Designing a minibinder against a HicB family protein

A phenylalanine on one of the target's helices is the landmark of this site, with hydrophobic side chains of the starting binder gathered around it. The target is a HicB family protein from Cyanophyceae, and the sequence used here may be a single domain of it.

Target sequence: MVLFNHKGYVGYAEFDEEAGIFSGQVINISRDVVTFWGETIEESQKEFIISVDGYLEFCQQQNRLPEPPNNNQNQEFQLN

Starting minibinder, 77 residues: NELNHIFFFREEDGEVSDSLKQKVVSQVKKFVKQRYKEKGEVKPSDLKEETFNGIKVLVVEIPMESEEILILKVYLQ

Predicted structure:
Amino acid sequence: MVLFNHKGYVGYAEFDEEAGIFSGQVINISRDVVTFWGETIEESQKEFIISVDGYLEFCQQQNRLPEPPNNNQNQEFQLN
Amino acid sequence: NELNHIFFFREEDGEVSDSLKQKVVSQVKKFVKQRYKEKGEVKPSDLKEETFNGIKVLVVEIPMESEEILILKVYLQ
Repeated sequence: MVLFNHKGYVGYAEFDEEAGIFSGQVINISRDVVTFWGETIEESQKEFIISVDGYLEFCQQQNRLPEPPNNNQNQEFQLN
Repeated sequence: NELNHIFFFREEDGEVSDSLKQKVVSQVKKFVKQRYKEKGEVKPSDLKEETFNGIKVLVVEIPMESEEILILKVYLQ
């Protein structure tokens, strides 16, 4: 389990020992999905950063407001 | 009624392989289960290749239990 942070976006990656690959997504957004992967922790962090930056650049090019990262940690125990 | 989401999927080669499609399907299923609490019925053959503004996109439409259609656009970067 590996967590990354870039510009407020939090990335979560899991290691698949059979494939030797970290695979992950940004976890503090819900409208859009930003994915990444890497063969090492260092590569996964670089790919996460590239994917977040690419997402932001895409939104700018499409005149679309990027989904802001949700960093409100005080609401992690929401009762349903 | 349509539900639209955008996926960003990092792929260096820009080629749409069977391996890439399987990875995309896996991530789509995770998203649908997490966001909508539904089992996403998606196969690699359901991914339609499109190009938008010079960017390769995989498009899939998933009928939801609410009779809405979930439209996912997977941008390959």

All the structures and binding changes below come from computation, and none has been measured.

In the starting complex, the binder's first strand and the loop before it pair, backbone to backbone, with target Val33 and Thr35. On one side of this pairing, binder Phe8, Ile55 and Tyr75 meet the landmark, target Phe58. The binder's first helix reaches target Gln25, Val33 and Thr35. Each mutant carries one swap in the binder and is compared with the parent, meaning the best design so far.

1. F7A removes the ring of Phe7, a residue of the binder's first strand that rests against target Val33. Predicted binding is about the same, and the parent stays. Ala7 still reaches Val33, although binder Phe8 loses its contact with target Val34. A methyl group seems to be enough at this position.

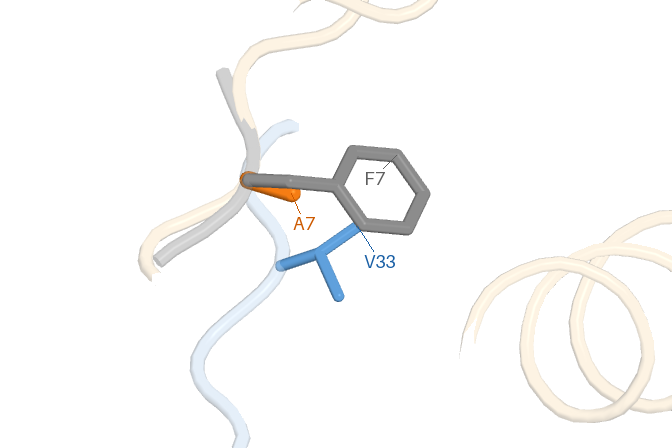
The F7A swap beside target Val33, with the old side chain in gray, the new one in orange and the target in blue. Each close-up shows one of several predicted models, with close polar atoms joined by dashes; the text counts only contacts that most of the models share.

2. Y75R puts arginine in the binder's fourth strand, where Tyr75 lies against target Phe58. The mutant is predicted to bind more weakly. It cannot be placed reliably on the target, so its contacts are unknown. One plausible reading is that a flexible, charged side chain covers the Phe58 ring less well than an aromatic one does.

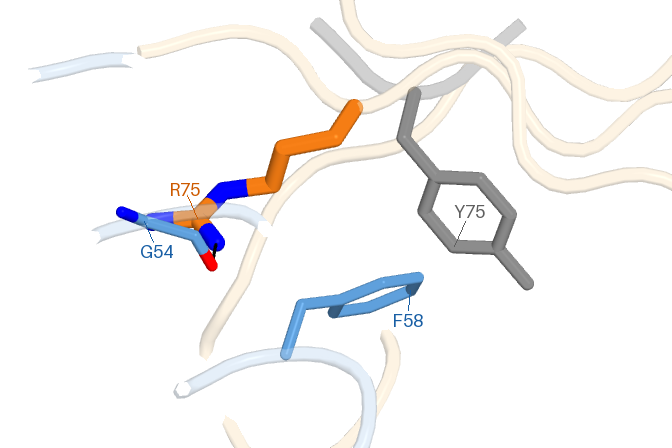
The Y75R swap, shown with target Gly54 and Phe58.

3. F7K exchanges the ring that touches target Val33 for a lysine. This swap is expected to hurt, and the modelled complex is too uncertain to show where Lys7 goes. Since alanine is tolerated here, loss of the ring is unlikely to be the cause. A charge beside the hydrophobic valine is the more likely difficulty.

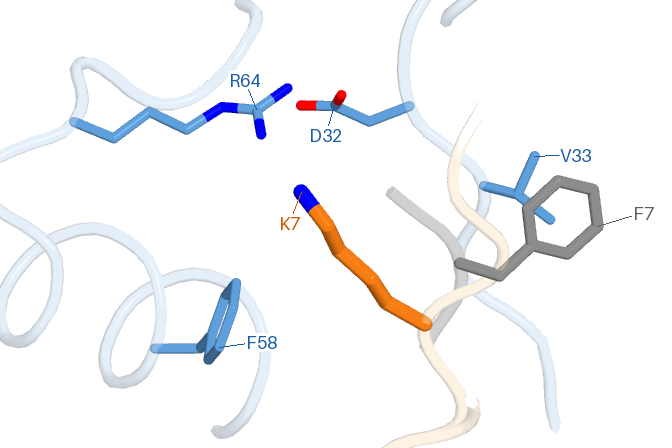
The F7K swap, with target Asp32, Val33, Phe58 and Arg64.

4. I55F places an aromatic ring in the binder's third strand, where Ile55 contacts target Phe58. The prediction is essentially unchanged. Phe55 meets the same target ring, and binder Phe8 picks up a contact with target Asp32. Either hydrophobic side chain appears to serve, and the parent keeps its isoleucine.

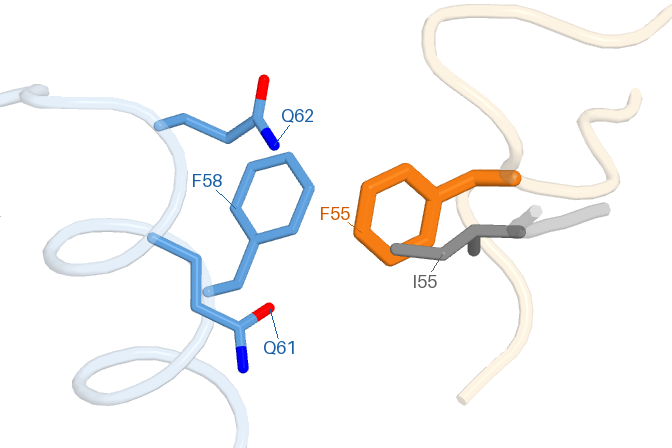
The I55F swap near target Phe58, Gln61 and Gln62.

5. F7Y adds a hydroxyl to the binder ring that sits against target Val33. The mutant is predicted to bind worse, and no dependable arrangement of the complex emerges. Phenylalanine and alanine are both accepted at position 7, while lysine and tyrosine are not. This suggests that a long side chain with a polar tip is poorly accommodated, perhaps because the tip is taken out of water without finding a partner.

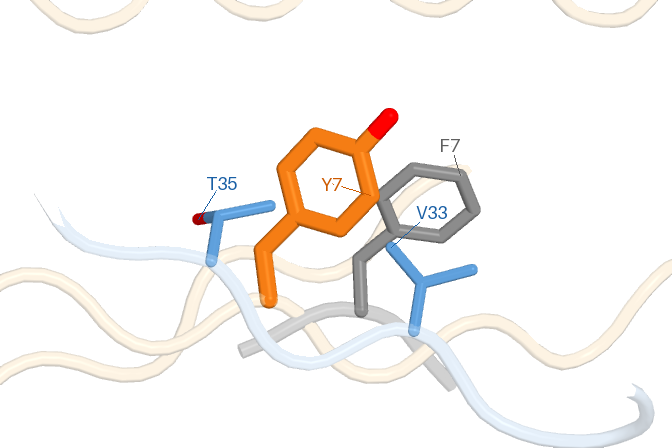
The F7Y swap, with target Val33 and Thr35.

6. R10E reverses a charge in the binder's first strand. Arg10 forms a salt bridge with target Glu47, leans on target Ile50 and hydrogen-bonds through its backbone to target Trp37. The swap is predicted to weaken binding. There is no trustworthy structure from which to read new contacts, but a glutamate here would probably be repelled by Glu47.

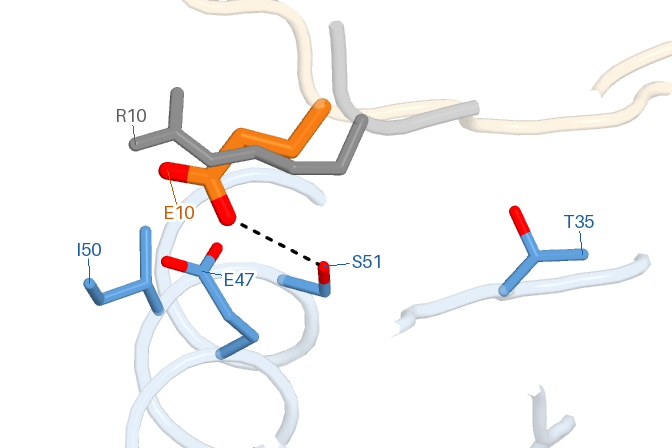
The R10E swap among target Thr35, Glu47, Ile50 and Ser51.

7. F31W enlarges the ring of Phe31, which reaches from the binder's first helix to target Val33. The change is expected neither to help nor to hurt. Trp31 keeps the contact with Val33 and finds no new partner, so the extra ring surface apparently fits without being put to use.

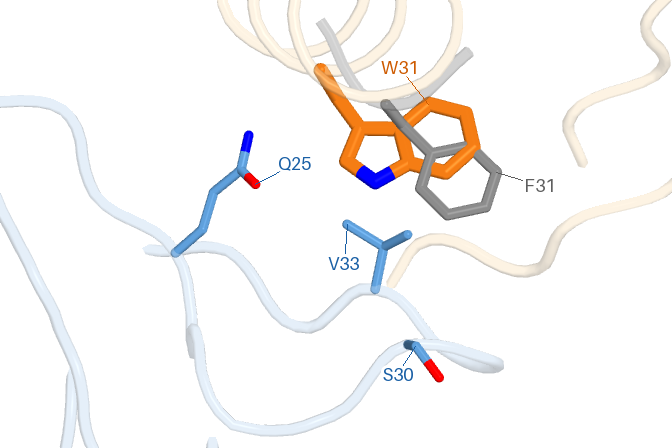
The F31W swap, with target Gln25, Ser30 and Val33.

8. Q27S shortens Gln27, a residue of the same binder helix that hydrogen-bonds to target Gln25 and lies against target Thr35. Predicted binding stays level with the parent's. Ser27 gives up the Thr35 contact and bonds to Gln25 through its backbone, while binder Phe8 gains a contact with target Ser51. The glutamine side chain seems to be dispensable, or its loss easily made up.

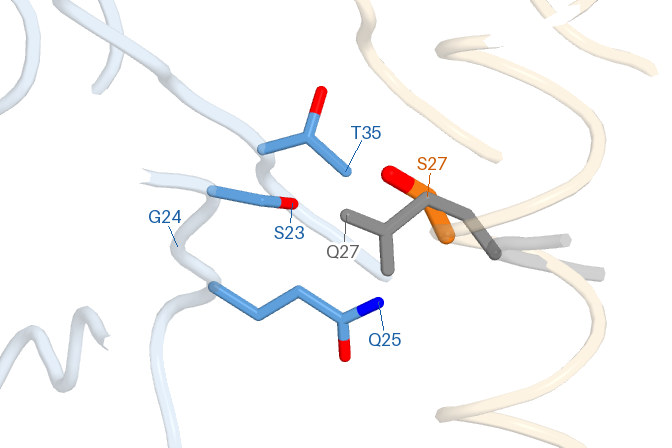
The Q27S swap beside target Ser23, Gly24, Gln25 and Thr35.

9. K30R trades one positive residue for another in the binder's first helix, where Lys30 only grazes target Gln25. The mutant is predicted to bind about as well as the parent. Arg30 hydrogen-bonds to the backbone of target Tyr12 and Ser23, and binder Phe8 again reaches target Ser51. New hydrogen bonds need not bring a net gain, and these may simply replace bonds to water.

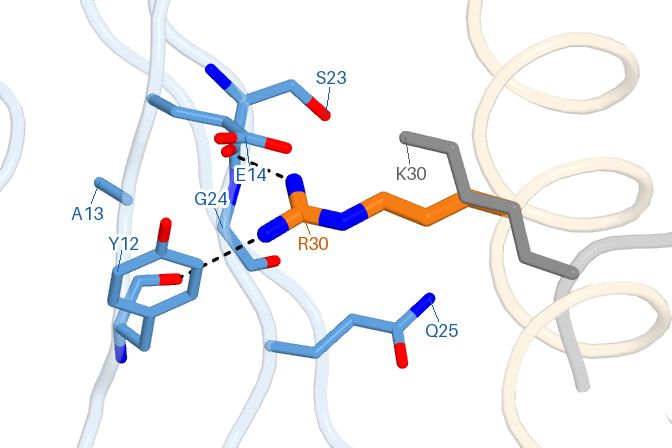
The K30R swap, with target Tyr12 to Glu14 and Ser23 to Gln25.

10. Q27M replaces the binder glutamine that meets target Gln25 and Thr35 with a nonpolar side chain of similar length. Little changes in predicted binding. Met27 lies against target Ser23 and Thr35, and the hydrogen bond to Gln25 is gone. Taken with the serine mutant, this suggests that position 27 is fairly indifferent to both size and polarity.

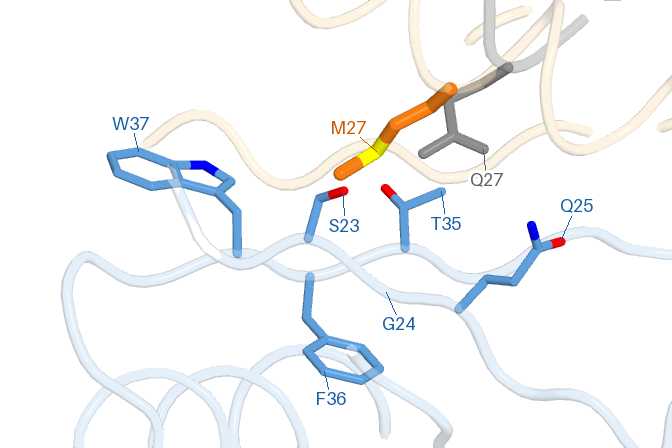
The Q27M swap, with target Ser23 to Gln25 and Thr35 to Trp37.

11. F9W puts a larger ring in the binder's first strand, where Phe9 makes only glancing contact with target Thr35. The swap is predicted to be neutral. Trp9 reaches target Trp37, and binder Phe8 touches target Ser51. The contacts do not explain why this added packing brings no benefit.

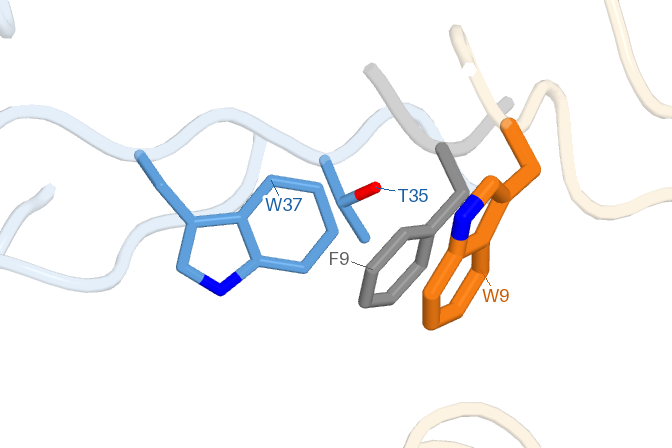
The F9W swap near target Thr35 and Trp37.

12. R10V sets a short, branched side chain in place of the binder arginine that engages target Trp37, Glu47 and Ile50. Binding is expected to stay much as it is. Val10 loses those contacts, including the salt bridge, and touches target Ser51 instead. Valine's preference for strands may offset the loss. The result also suggests that the trouble with R10E lies in the glutamate more than in the missing arginine.

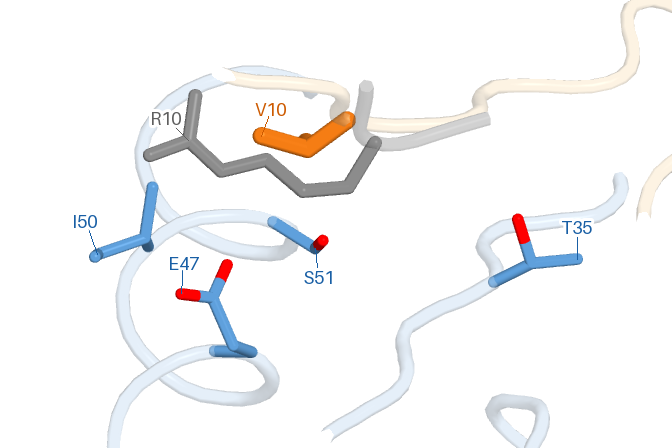
The R10V swap among target Thr35, Glu47, Ile50 and Ser51.

13. R10Y replaces the same arginine, the partner of target Trp37, Glu47 and Ile50, with an aromatic residue. Mutant and parent come out alike in predicted binding. Tyr10 keeps only the contact with Ile50, while binder Phe8 gains target Ser51 and binder Lys23 gains target Trp37. Position 10 thus appears to accept positive or neutral residues of quite different shapes, and only the acid is disfavored among those tried.

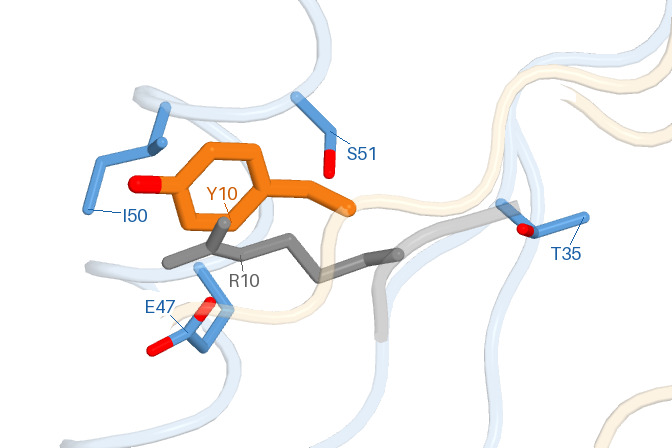
The R10Y swap, with target Thr35, Glu47, Ile50 and Ser51.

14. R35L removes a positive charge from the binder's first helix, where Arg35 just brushes target Ser30. The mutant is predicted to bind more weakly. Leu35 touches Ser30 just as lightly and binder Phe8 gains target Ser51, so the contacts do not account for the decline. The target is rich in acidic residues, and the arginine may contribute through longer-range attraction.

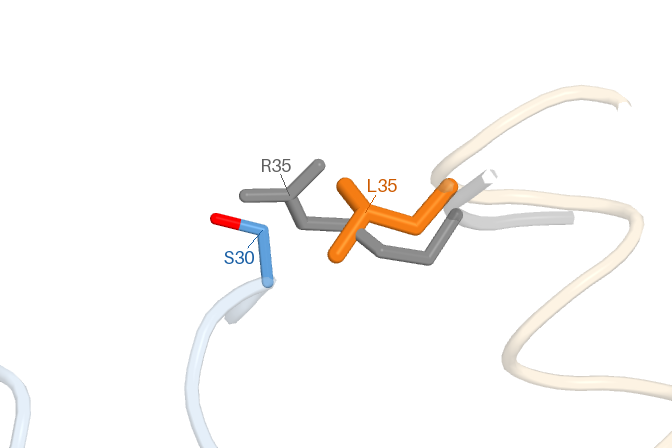
The R35L swap beside target Ser30.

15. E12K reverses a charge in the loop after the binder's first strand, where Glu12 has no lasting contact with the target. The mutant is predicted to bind more tightly and becomes the parent. Lys12 forms salt bridges with target Glu43 and Glu47, lies along Glu47 and target Trp37, and hydrogen-bonds to the Trp37 backbone. The likely benefit is twofold, since an acid leaves an acidic neighborhood and a complementary charge takes its place.

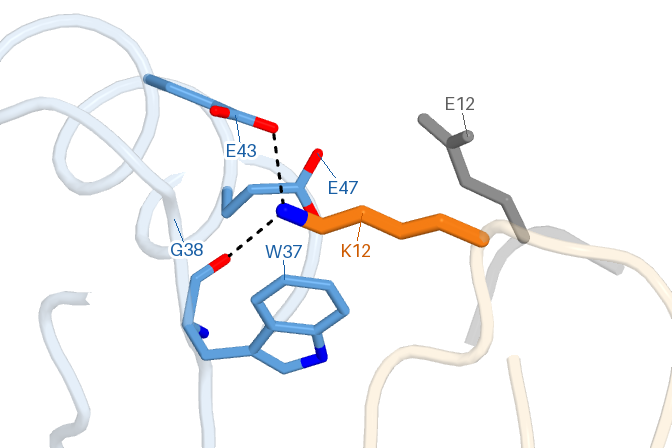
The E12K swap, with target Trp37, Gly38, Glu43 and Glu47.

16. I6P, made in the parent carrying Lys12, puts proline in the loop leading into the first strand. Binder Ile6 shares a backbone hydrogen bond with target Val33. The swap is expected to help, and it is carried forward. Pro6 keeps that bond, which it can do through its carbonyl despite having no amide hydrogen. Binder Phe8 gains target Asp32 and binder Phe9 gains target Thr35, while binder Arg10 loses its backbone bond to target Trp37. Proline may hold the loop in a shape suited to strand pairing, lowering the cost of ordering it.

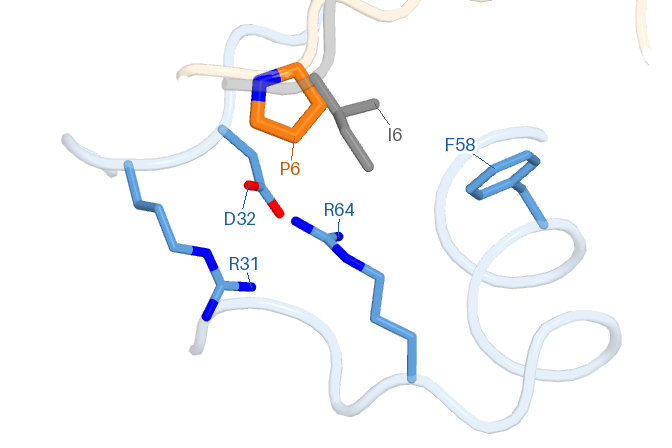
The I6P swap near target Arg31, Asp32, Phe58 and Arg64.

17. K30L makes a helix position hydrophobic. In the current parent, binder Lys30 is in faint contact with target Glu14, Ser23 and Gln25. The swap is predicted to weaken binding and is dropped. Leu30 settles against those residues and target Gly24, and binder His5, Phe7 and Ser26 gain contacts with target Ser30, Thr35 and Ser23, respectively. However, binder Gln27 loses its hydrogen bonds to Gly24 and Gln25, and binder Phe9 leaves Thr35. Because arginine is tolerated at position 30, the loss of positive charge is a plausible cause, perhaps along with the covering of polar target groups by leucine.

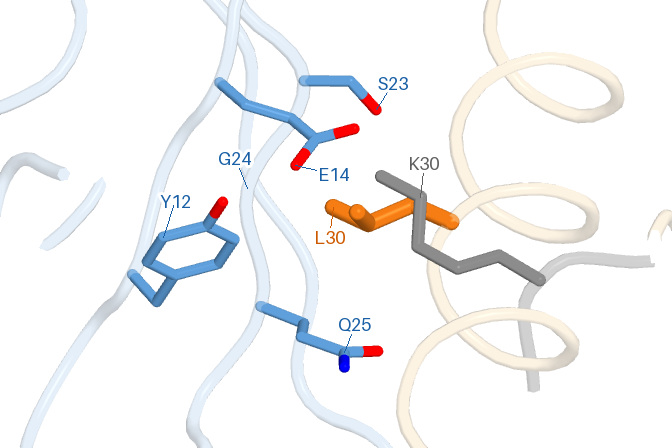
The K30L swap, with target Tyr12, Glu14, Ser23, Gly24 and Gln25.

18. F8L trims a residue at the center of the interface. Binder Phe8 touches target Asp32, Val34, Tyr55 and Phe58, and its backbone hydrogen-bonds to target Val33 and Thr35. The mutant is predicted to bind better and takes over as parent. Leu8 keeps the backbone bonds and the contacts with Tyr55 and Phe58, but lets go of Asp32 and Val34. Binder Pro6 now meets Asp32 and Phe58, binder His5 exchanges a hydrogen bond to the backbone of target Arg31 for packing against that residue, and binder Phe9 loses Thr35. The smaller side chain may let the neighboring loop sit closer to the target.

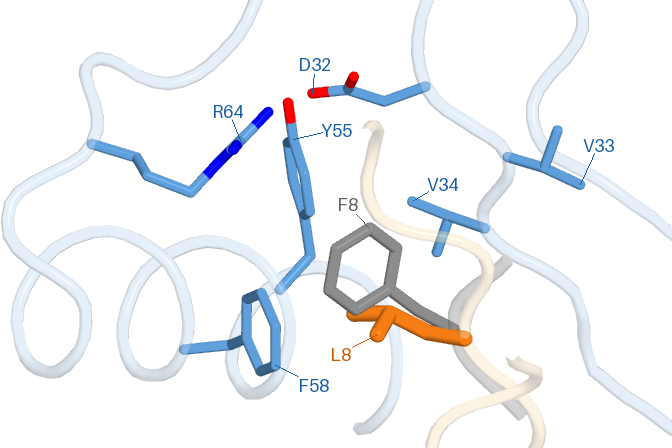
The F8L swap among target Asp32, Val33, Val34, Tyr55, Phe58 and Arg64.

19. H5F changes the ring in that binder loop, where His5 now rests on target Arg31. This swap is predicted to strengthen binding, and it is kept. Phe5 rests on the same arginine, so there is no new partner to explain the gain. A larger, less polar ring may make a better surface for the arginine's long chain and flat, charged end.

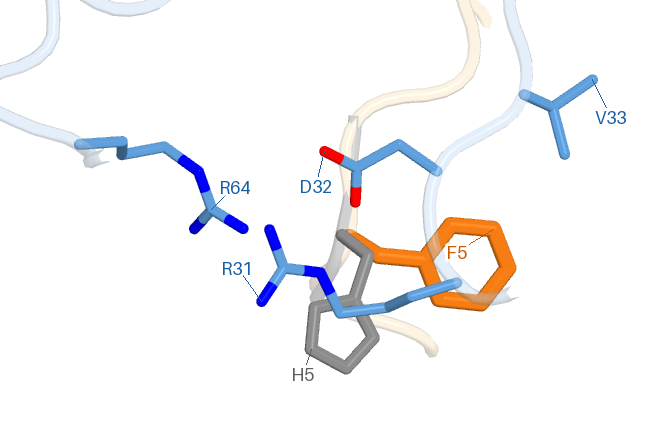
The H5F swap, with target Arg31, Asp32, Val33 and Arg64.

The best design carries E12K, I6P, F8L and H5F. It is predicted to bind far more tightly than the starting design, and its interface is modelled with confidence.

Final sequence: NELNFPFLFREKDGEVSDSLKQKVVSQVKKFVKQRYKEKGEVKPSDLKEETFNGIKVLVVEIPMESEEILILKVYLQ

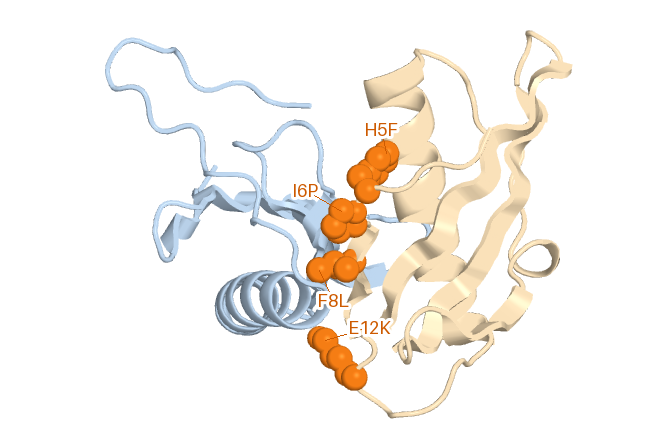
The whole final complex, with the target in pale blue, the binder in pale orange and the side chains that differ from the start as orange spheres.

The predictions favor a binder that pairs its backbone with target Val33 and Thr35, here through positions 6 and 8, and surrounds that pairing with nonpolar side chains. They prefer phenylalanine at binder position 5 against target Arg31, proline at 6, and leucine over phenylalanine at 8 against target Tyr55 and Phe58. Isoleucine or phenylalanine at binder position 55 and tyrosine at 75 complete the cover of Phe58. Beside target Val33, binder position 7 can be phenylalanine or alanine, and 31 can be phenylalanine or tryptophan.

At the other end of the strand, the predictions favor lysine at binder position 12, facing target Glu43 and Glu47. They also favor keeping positive residues at binder positions 30 and 35, which in the final model form a salt bridge with target Asp16 and hydrogen bonds to the backbone of target Ser30 and Arg31, respectively. Binder positions 9, 10 and 27 allow more freedom. The choices they count against in the binder are an acid at 10 or 12, lysine or tyrosine at 7, arginine at 75, and leucine in place of the positive charge at 30 or 35.